Designing an antibody Fv against a Leptospira DUF3630 protein

A lone methionine stands out in the site considered here, set in a loop beside strands that carry both hydrophobic and charged side chains. The target is a DUF3630 family protein from Leptospira gomenensis, and the binder is an antibody Fv. All structures and outcomes are computed predictions, with no assay behind them.

Target: MQKYSWYRNEKGIYLCLSEYDSYDSFDEALDLIYKLLNCSFTEPIDAGYMKISDFNYEEEKLTLVFHEDLGCSIFGSFTQEETLKKIASLLPELKET

Starting design: VH: QVQLVQSGAEVKKPGASVKVSCKVSGYSLSDRNMHWVRQAPGKGLEWMGGFLAQFDVPIYAQKFQGRVTMTEDTSTDTAYMELSSLRSEDTAVYYCATSDLSVELLAQFGPWGQGTLVTVSS VL: QSVVTQPPSVSAAPGQKVTISCSGSSSNIGRYDVSWYQQLPGTAPKLLIYDNNKRPSGIPDRFSGSKSGTSATLGITGLQTGDEADYYCGTRESGSFDLVFGGGTKLTVL

Numbering is sequential along each chain. Binder residues are marked VH or VL, and unmarked residues belong to the target. Each variant is made from the running best and compared with it, beginning with the starting design, which has no reliable modelled position on the target.

What is VL S96T likely to do to predicted binding?

Result: Likely nothing. VL Thr96 in CDR-L3 keeps a hydroxyl and adds a methyl group, but only grazes Asp46, apparently too lightly to matter. The starting design stays.

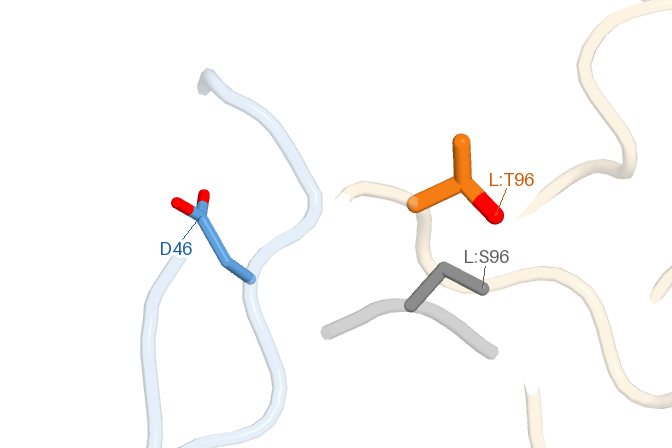
VL S96T near Asp46, with the old side chain gray, the new one orange and the target's residues blue. Throughout, dashed lines are the polar contacts of just the one model drawn; a bond that most other predictions lack is treated as absent in the text.

If the binder carried VH F55I, would its predicted binding get stronger?

Result: No, it is predicted to weaken, and the change is dropped. A smaller, branched side chain replaces an aromatic ring in CDR-H2. Neither design docks reliably, so contacts cannot explain the loss.

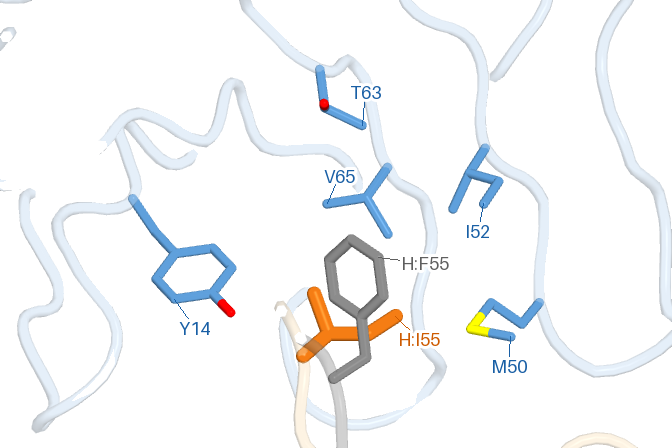
VH F55I with Tyr14, Met50, Ile52, Thr63 and Val65.

Is VL F97L a neutral change as far as predicted binding goes?

Result: No, it is predicted to be beneficial. The binder now takes a defined position, with VL Leu97 in CDR-L3 resting against the loop residues Asp46 and Ala47. Leucine may fit this loop more easily than a broad, rigid ring does. This variant becomes the running best.

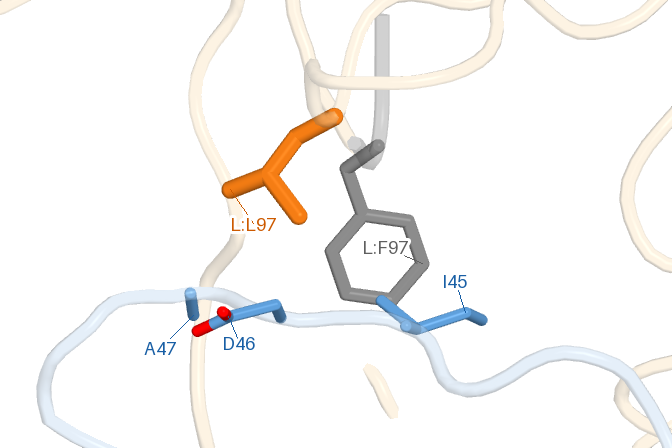
VL F97L beside Ile45, Asp46 and Ala47.

What is VH F55Y + VH S102N + VL R92S likely to do to modelled binding?

Result: Likely diminish it greatly. In the running best, VH Phe55 lies on a largely hydrophobic patch of Tyr14, Met50, Ile52, Thr63, Val65 and Phe75. VH Ser102 hydrogen-bonds to Lys61, and VL Arg92 to the backbone of Glu43 and Pro44. The variant can no longer be placed with confidence. Burying a tyrosine hydroxyl could be costly, as could losing arginine's reach, but the changes are not separated. None is kept.

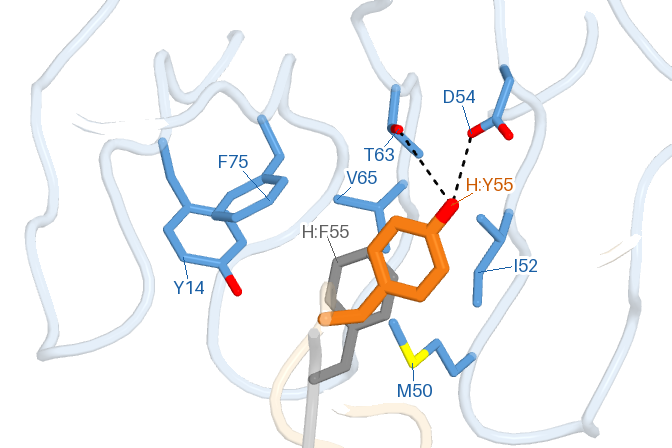
VH F55Y among Tyr14, Met50, Ile52, Thr63, Val65 and Phe75.

If the binder carried VH Q54N, would it be expected to bind more strongly?

Result: Yes, stronger binding is predicted. VH Asn54 in CDR-H2 leans on Phe75, as the glutamine did, and VH Ser30 gains contact with Lys11. An amide shorter by one methylene may let the binder settle more closely. The change is carried forward.

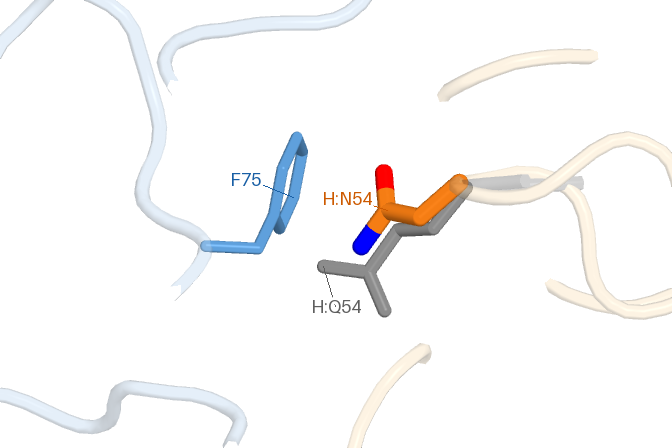
VH Q54N next to Phe75.

Is VH D56Q neutral for computed binding?

Result: No, it is predicted to be detrimental. VH Asp56 forms a salt bridge with Lys11, although it also lies near the like-charged Glu10. Glutamine makes no lasting target contact, and the backbone hydrogen bond between VH Ala53 and Lys11 disappears while one between VH Ser30 and Lys11 forms. The attraction to Lys11 seems to outweigh the repulsion from Glu10, and the aspartate stays.

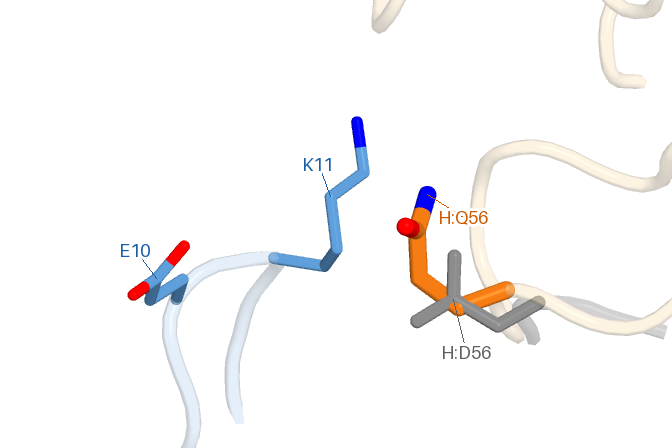
VH D56Q with Glu10 and Lys11.

What is VH S102V likely to do to predicted binding?

Result: Likely diminish it. In the current running best, VH Ser102 in CDR-H3 rests against Lys61, and valine does the same, so the contacts offer no clear explanation. A small polar side chain may simply suit this charged neighbour better. Serine is retained.

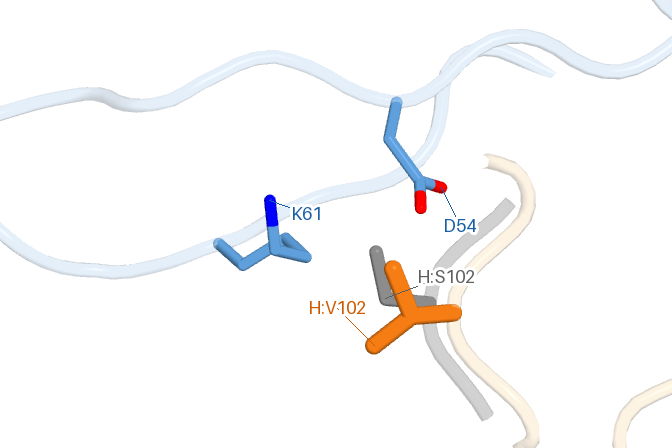
VH S102V near Asp54 and Lys61.

With VL R31Y, would modelled binding get stronger?

Result: Yes, it is predicted to strengthen. VL Arg31 in CDR-L1 forms a salt bridge with Glu43, which the tyrosine only brushes. Glu43 instead gains a hydrogen bond with VL Ser94 and a backbone hydrogen bond with VL Gly95. Meanwhile VL Arg92 loses its bond to the Glu43 backbone, VH Ser30 leaves Lys11, and VH Leu106 leaves Ile45. The new hold of CDR-L3 on Glu43 appears to more than repay these losses. This variant is the new running best.

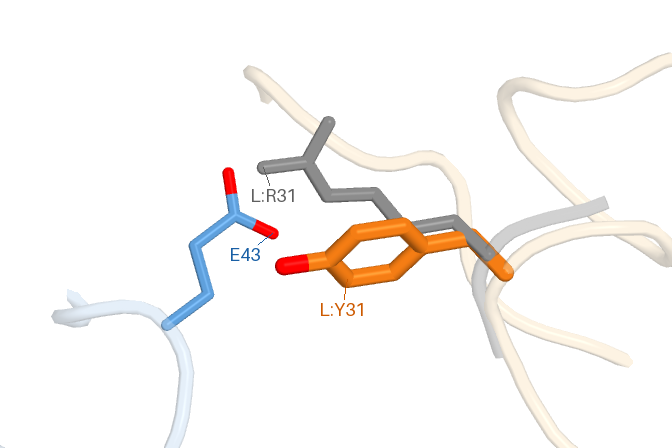
VL R31Y beside Glu43.

Is VH P58A + VH L101F + VL Y31R neutral as far as predicted binding goes?

Result: No, it is predicted to be highly detrimental. VL Arg31 regains its salt bridge with Glu43, but the bond from VL Ser94 is lost, and VH Glu104 gives up its salt bridge with Lys61 to lie against Thr42. VH Pro58 skims Ala47 and Tyr49, whereas alanine skims only Tyr49. Neither side chain at VH position 101 holds a target contact. Undoing VL R31Y probably explains part of the loss, though this variant cannot apportion it. The running best stands.

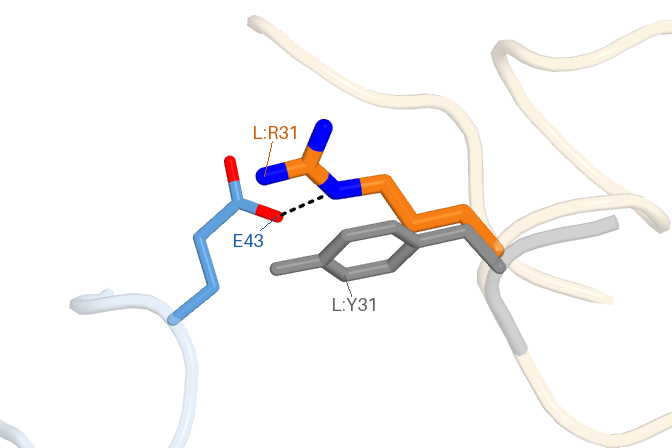
VL Y31R beside Glu43.

What is VH F55V + VH E104L + VL R92K likely to do to computed binding?

Result: Likely diminish it sharply. The variant has no dependable docked position and is discarded. Valine is probably too small to cover the patch under VH Phe55, and leucine cannot reproduce the salt bridge from VH Glu104 to Lys61. VL Arg92 by now only grazes Glu43 and Ile45, making its replacement a less obvious cause, although no change is isolated.

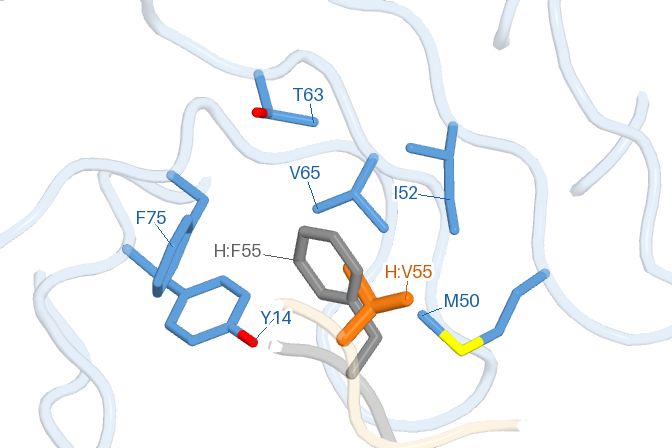
VH F55V, laid onto the earlier design's pose, with Tyr14, Met50, Ile52, Thr63, Val65 and Phe75.

If the binder carried VL S94F, would its predicted binding get stronger?

Result: No, it is expected to weaken greatly. The hydroxyl of VL Ser94 hydrogen-bonds to Glu43, whereas phenylalanine can only press against it. VH Ser102 also loses contact with Lys61. Covering a carboxylate with a nonpolar ring while removing its bonding partner is a plausible cause. Serine stays.

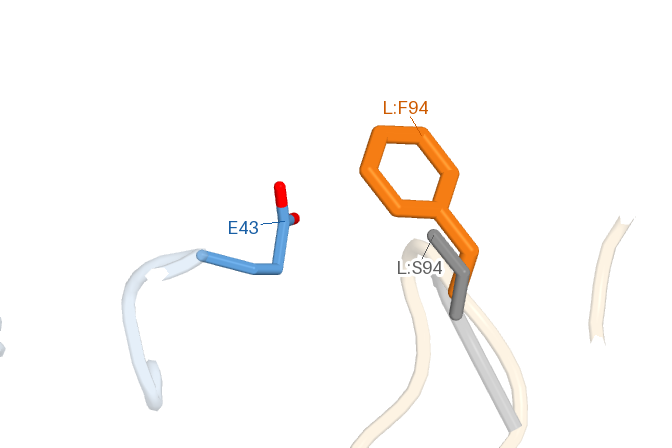
VL S94F next to Glu43.

Is VH A53D + VH D56Q + VL Y31K neutral for modelled binding?

Result: No, a large loss is predicted. In the running best, VH Ala53 makes a backbone hydrogen bond with Lys11, VH Asp56 pairs with the same lysine, and VL Tyr31 lightly touches Glu43. The variant cannot be reliably placed. VH D56Q is already unfavourable alone, and the share of the other two changes is unknown. All are dropped.

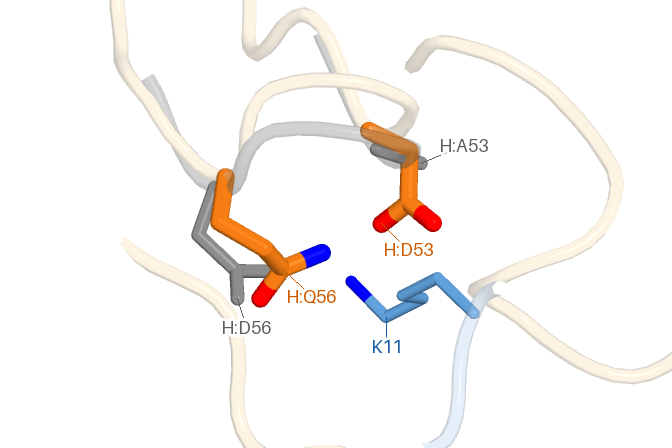
VH A53D + VH D56Q, laid onto the earlier design's pose, with Lys11.

What is VH A53S likely to do to predicted binding?

Result: Likely nothing. Serine preserves the backbone hydrogen bond with Lys11, which plausibly depends little on which small side chain is present. VH Val103 picks up contact with Ile52 without clear benefit, and the running best is unchanged.

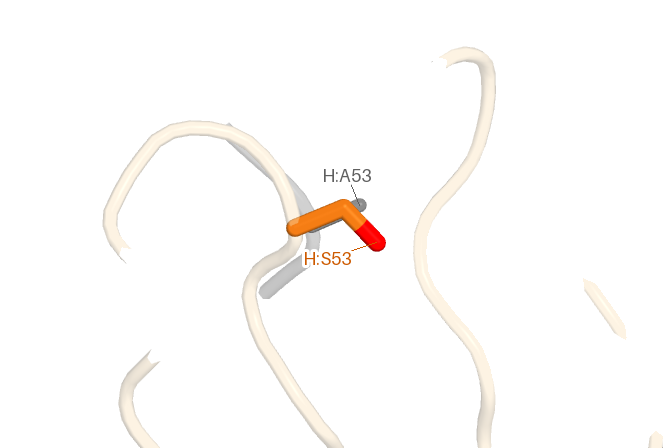
Close-up of VH A53S.

Would VH V103R make computed binding stronger?

Result: No, it is predicted to become much weaker. VH Val103 in CDR-H3 sits against Ile45 and Asp54 and makes a backbone hydrogen bond with Asp54. Arginine gives these up and lies along Lys61, which loses its contact with VH Ser102 and its salt bridge with VH Glu104. VH Ile59 and VH Leu105 now meet Ile45, and VH Leu101 forms a backbone hydrogen bond with Lys61, evidently without compensating. The long, charged side chain seems to unseat the loop, and it is not kept.

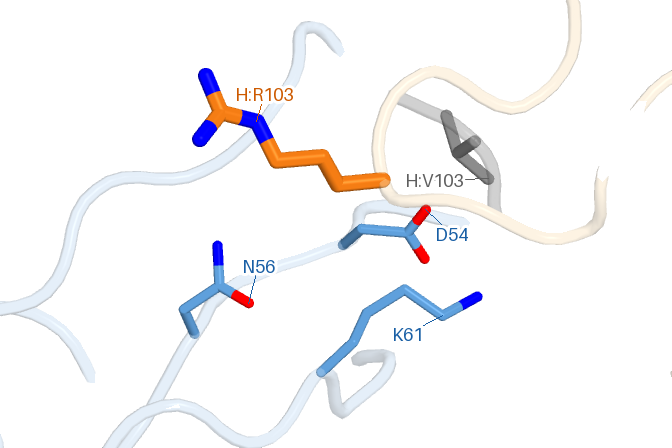
VH V103R, with the old binder laid onto the new pose, near Asp54, Asn56 and Lys61.

Is VH P58A + VH V103I + VL L99I neutral as far as predicted binding goes?

Result: No, it is predicted to be beneficial. VH Ile103 keeps valine's contacts, including the backbone bond with Asp54, and also reaches Thr42 and Ile52. VH Ala58 grazes Ala47 but loses proline's light touch on Tyr49, and VL position 99 has no persistent target contact before or after. Fuller packing by isoleucine is a plausible explanation, but no variant isolates it. All three changes enter the running best.

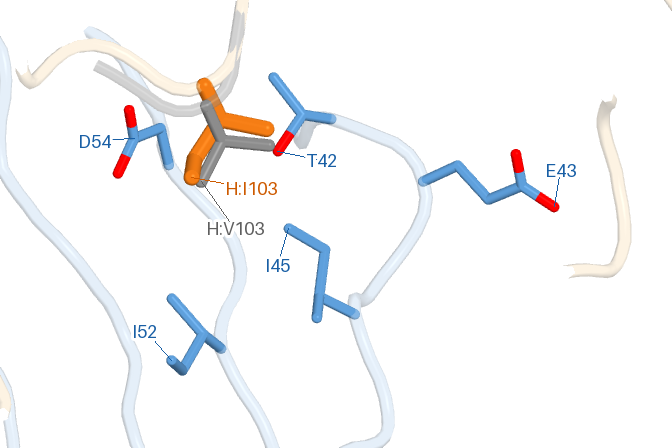
VH V103I among Thr42, Glu43, Ile45, Ile52 and Asp54.

What is VH A107Q likely to do to modelled binding?

Result: Likely nothing. Neither alanine nor glutamine at this CDR-H3 position steadily engages the target, and a new contact between VL Leu97 and Glu43 brings no evident gain. Alanine stays.

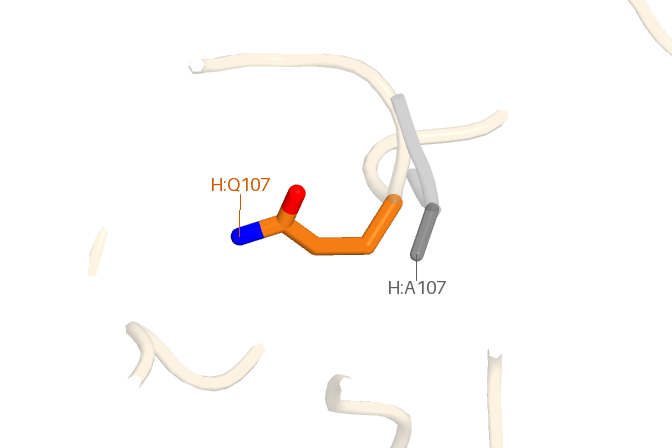
Close-up of VH A107Q.

If the binder carried VH L101F, would its predicted binding get stronger?

Result: No, it is predicted to weaken greatly. Neither side chain has a lasting target contact, so contacts do not explain the loss, though the ring might disturb the shape of CDR-H3. The change may also have contributed to the earlier loss with VH P58A + VH L101F + VL Y31R. Leucine is retained.

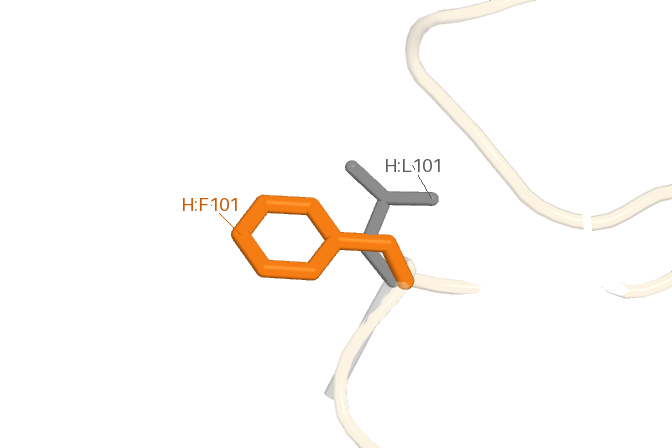
Close-up of VH L101F.

The best design overall carries VH Q54N + VH P58A + VH V103I + VL R31Y + VL F97L + VL L99I. Its interface is modelled with confidence, and it is predicted to bind far better than the starting design.

Final design: VH: QVQLVQSGAEVKKPGASVKVSCKVSGYSLSDRNMHWVRQAPGKGLEWMGGFLANFDVAIYAQKFQGRVTMTEDTSTDTAYMELSSLRSEDTAVYYCATSDLSIELLAQFGPWGQGTLVTVSS VL: QSVVTQPPSVSAAPGQKVTISCSGSSSNIGYYDVSWYQQLPGTAPKLLIYDNNKRPSGIPDRFSGSKSGTSATLGITGLQTGDEADYYCGTRESGSLDIVFGGGTKLTVL

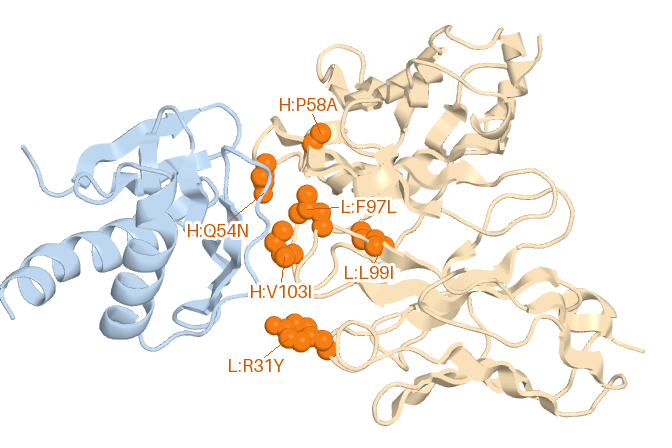
The final complex, with the target pale blue, the binder pale orange and the side chains that differ from the start as orange spheres.

Against this target, the predictions favour a hydrophobic centre with polar partners around it. VH Phe55 covers Met50, Ile52, Thr63, Val65 and Phe75, flanked by the short amide of VH Asn54 on Phe75 and by VH Val57 on Met50. Branched aliphatic side chains suit the adjoining surface, where VH Ile103 meets Thr42, Ile45, Ile52 and Asp54, with a backbone bond to Asp54, and VL Leu97 ends up against Ile45.

Around that centre, the favoured design offers an acid to each lysine: VH Asp56 to Lys11, supported by the backbone bond at a small VH residue 53, and VH Glu104 to Lys61, beside VH Ser102. Glu43 appears better served by hydrogen bonds from VL Tyr32, VL Ser94 and the VL Gly95 backbone than by a salt bridge from VL position 31.

The predictions argue against removing the charge of VH Asp56, and against valine at VH 102, arginine at VH 103, and phenylalanine at VL 94 or VH 101, even though the latter makes no steady target contact. Every variant that replaces VH Phe55 also fares worse, although only isoleucine is tested alone.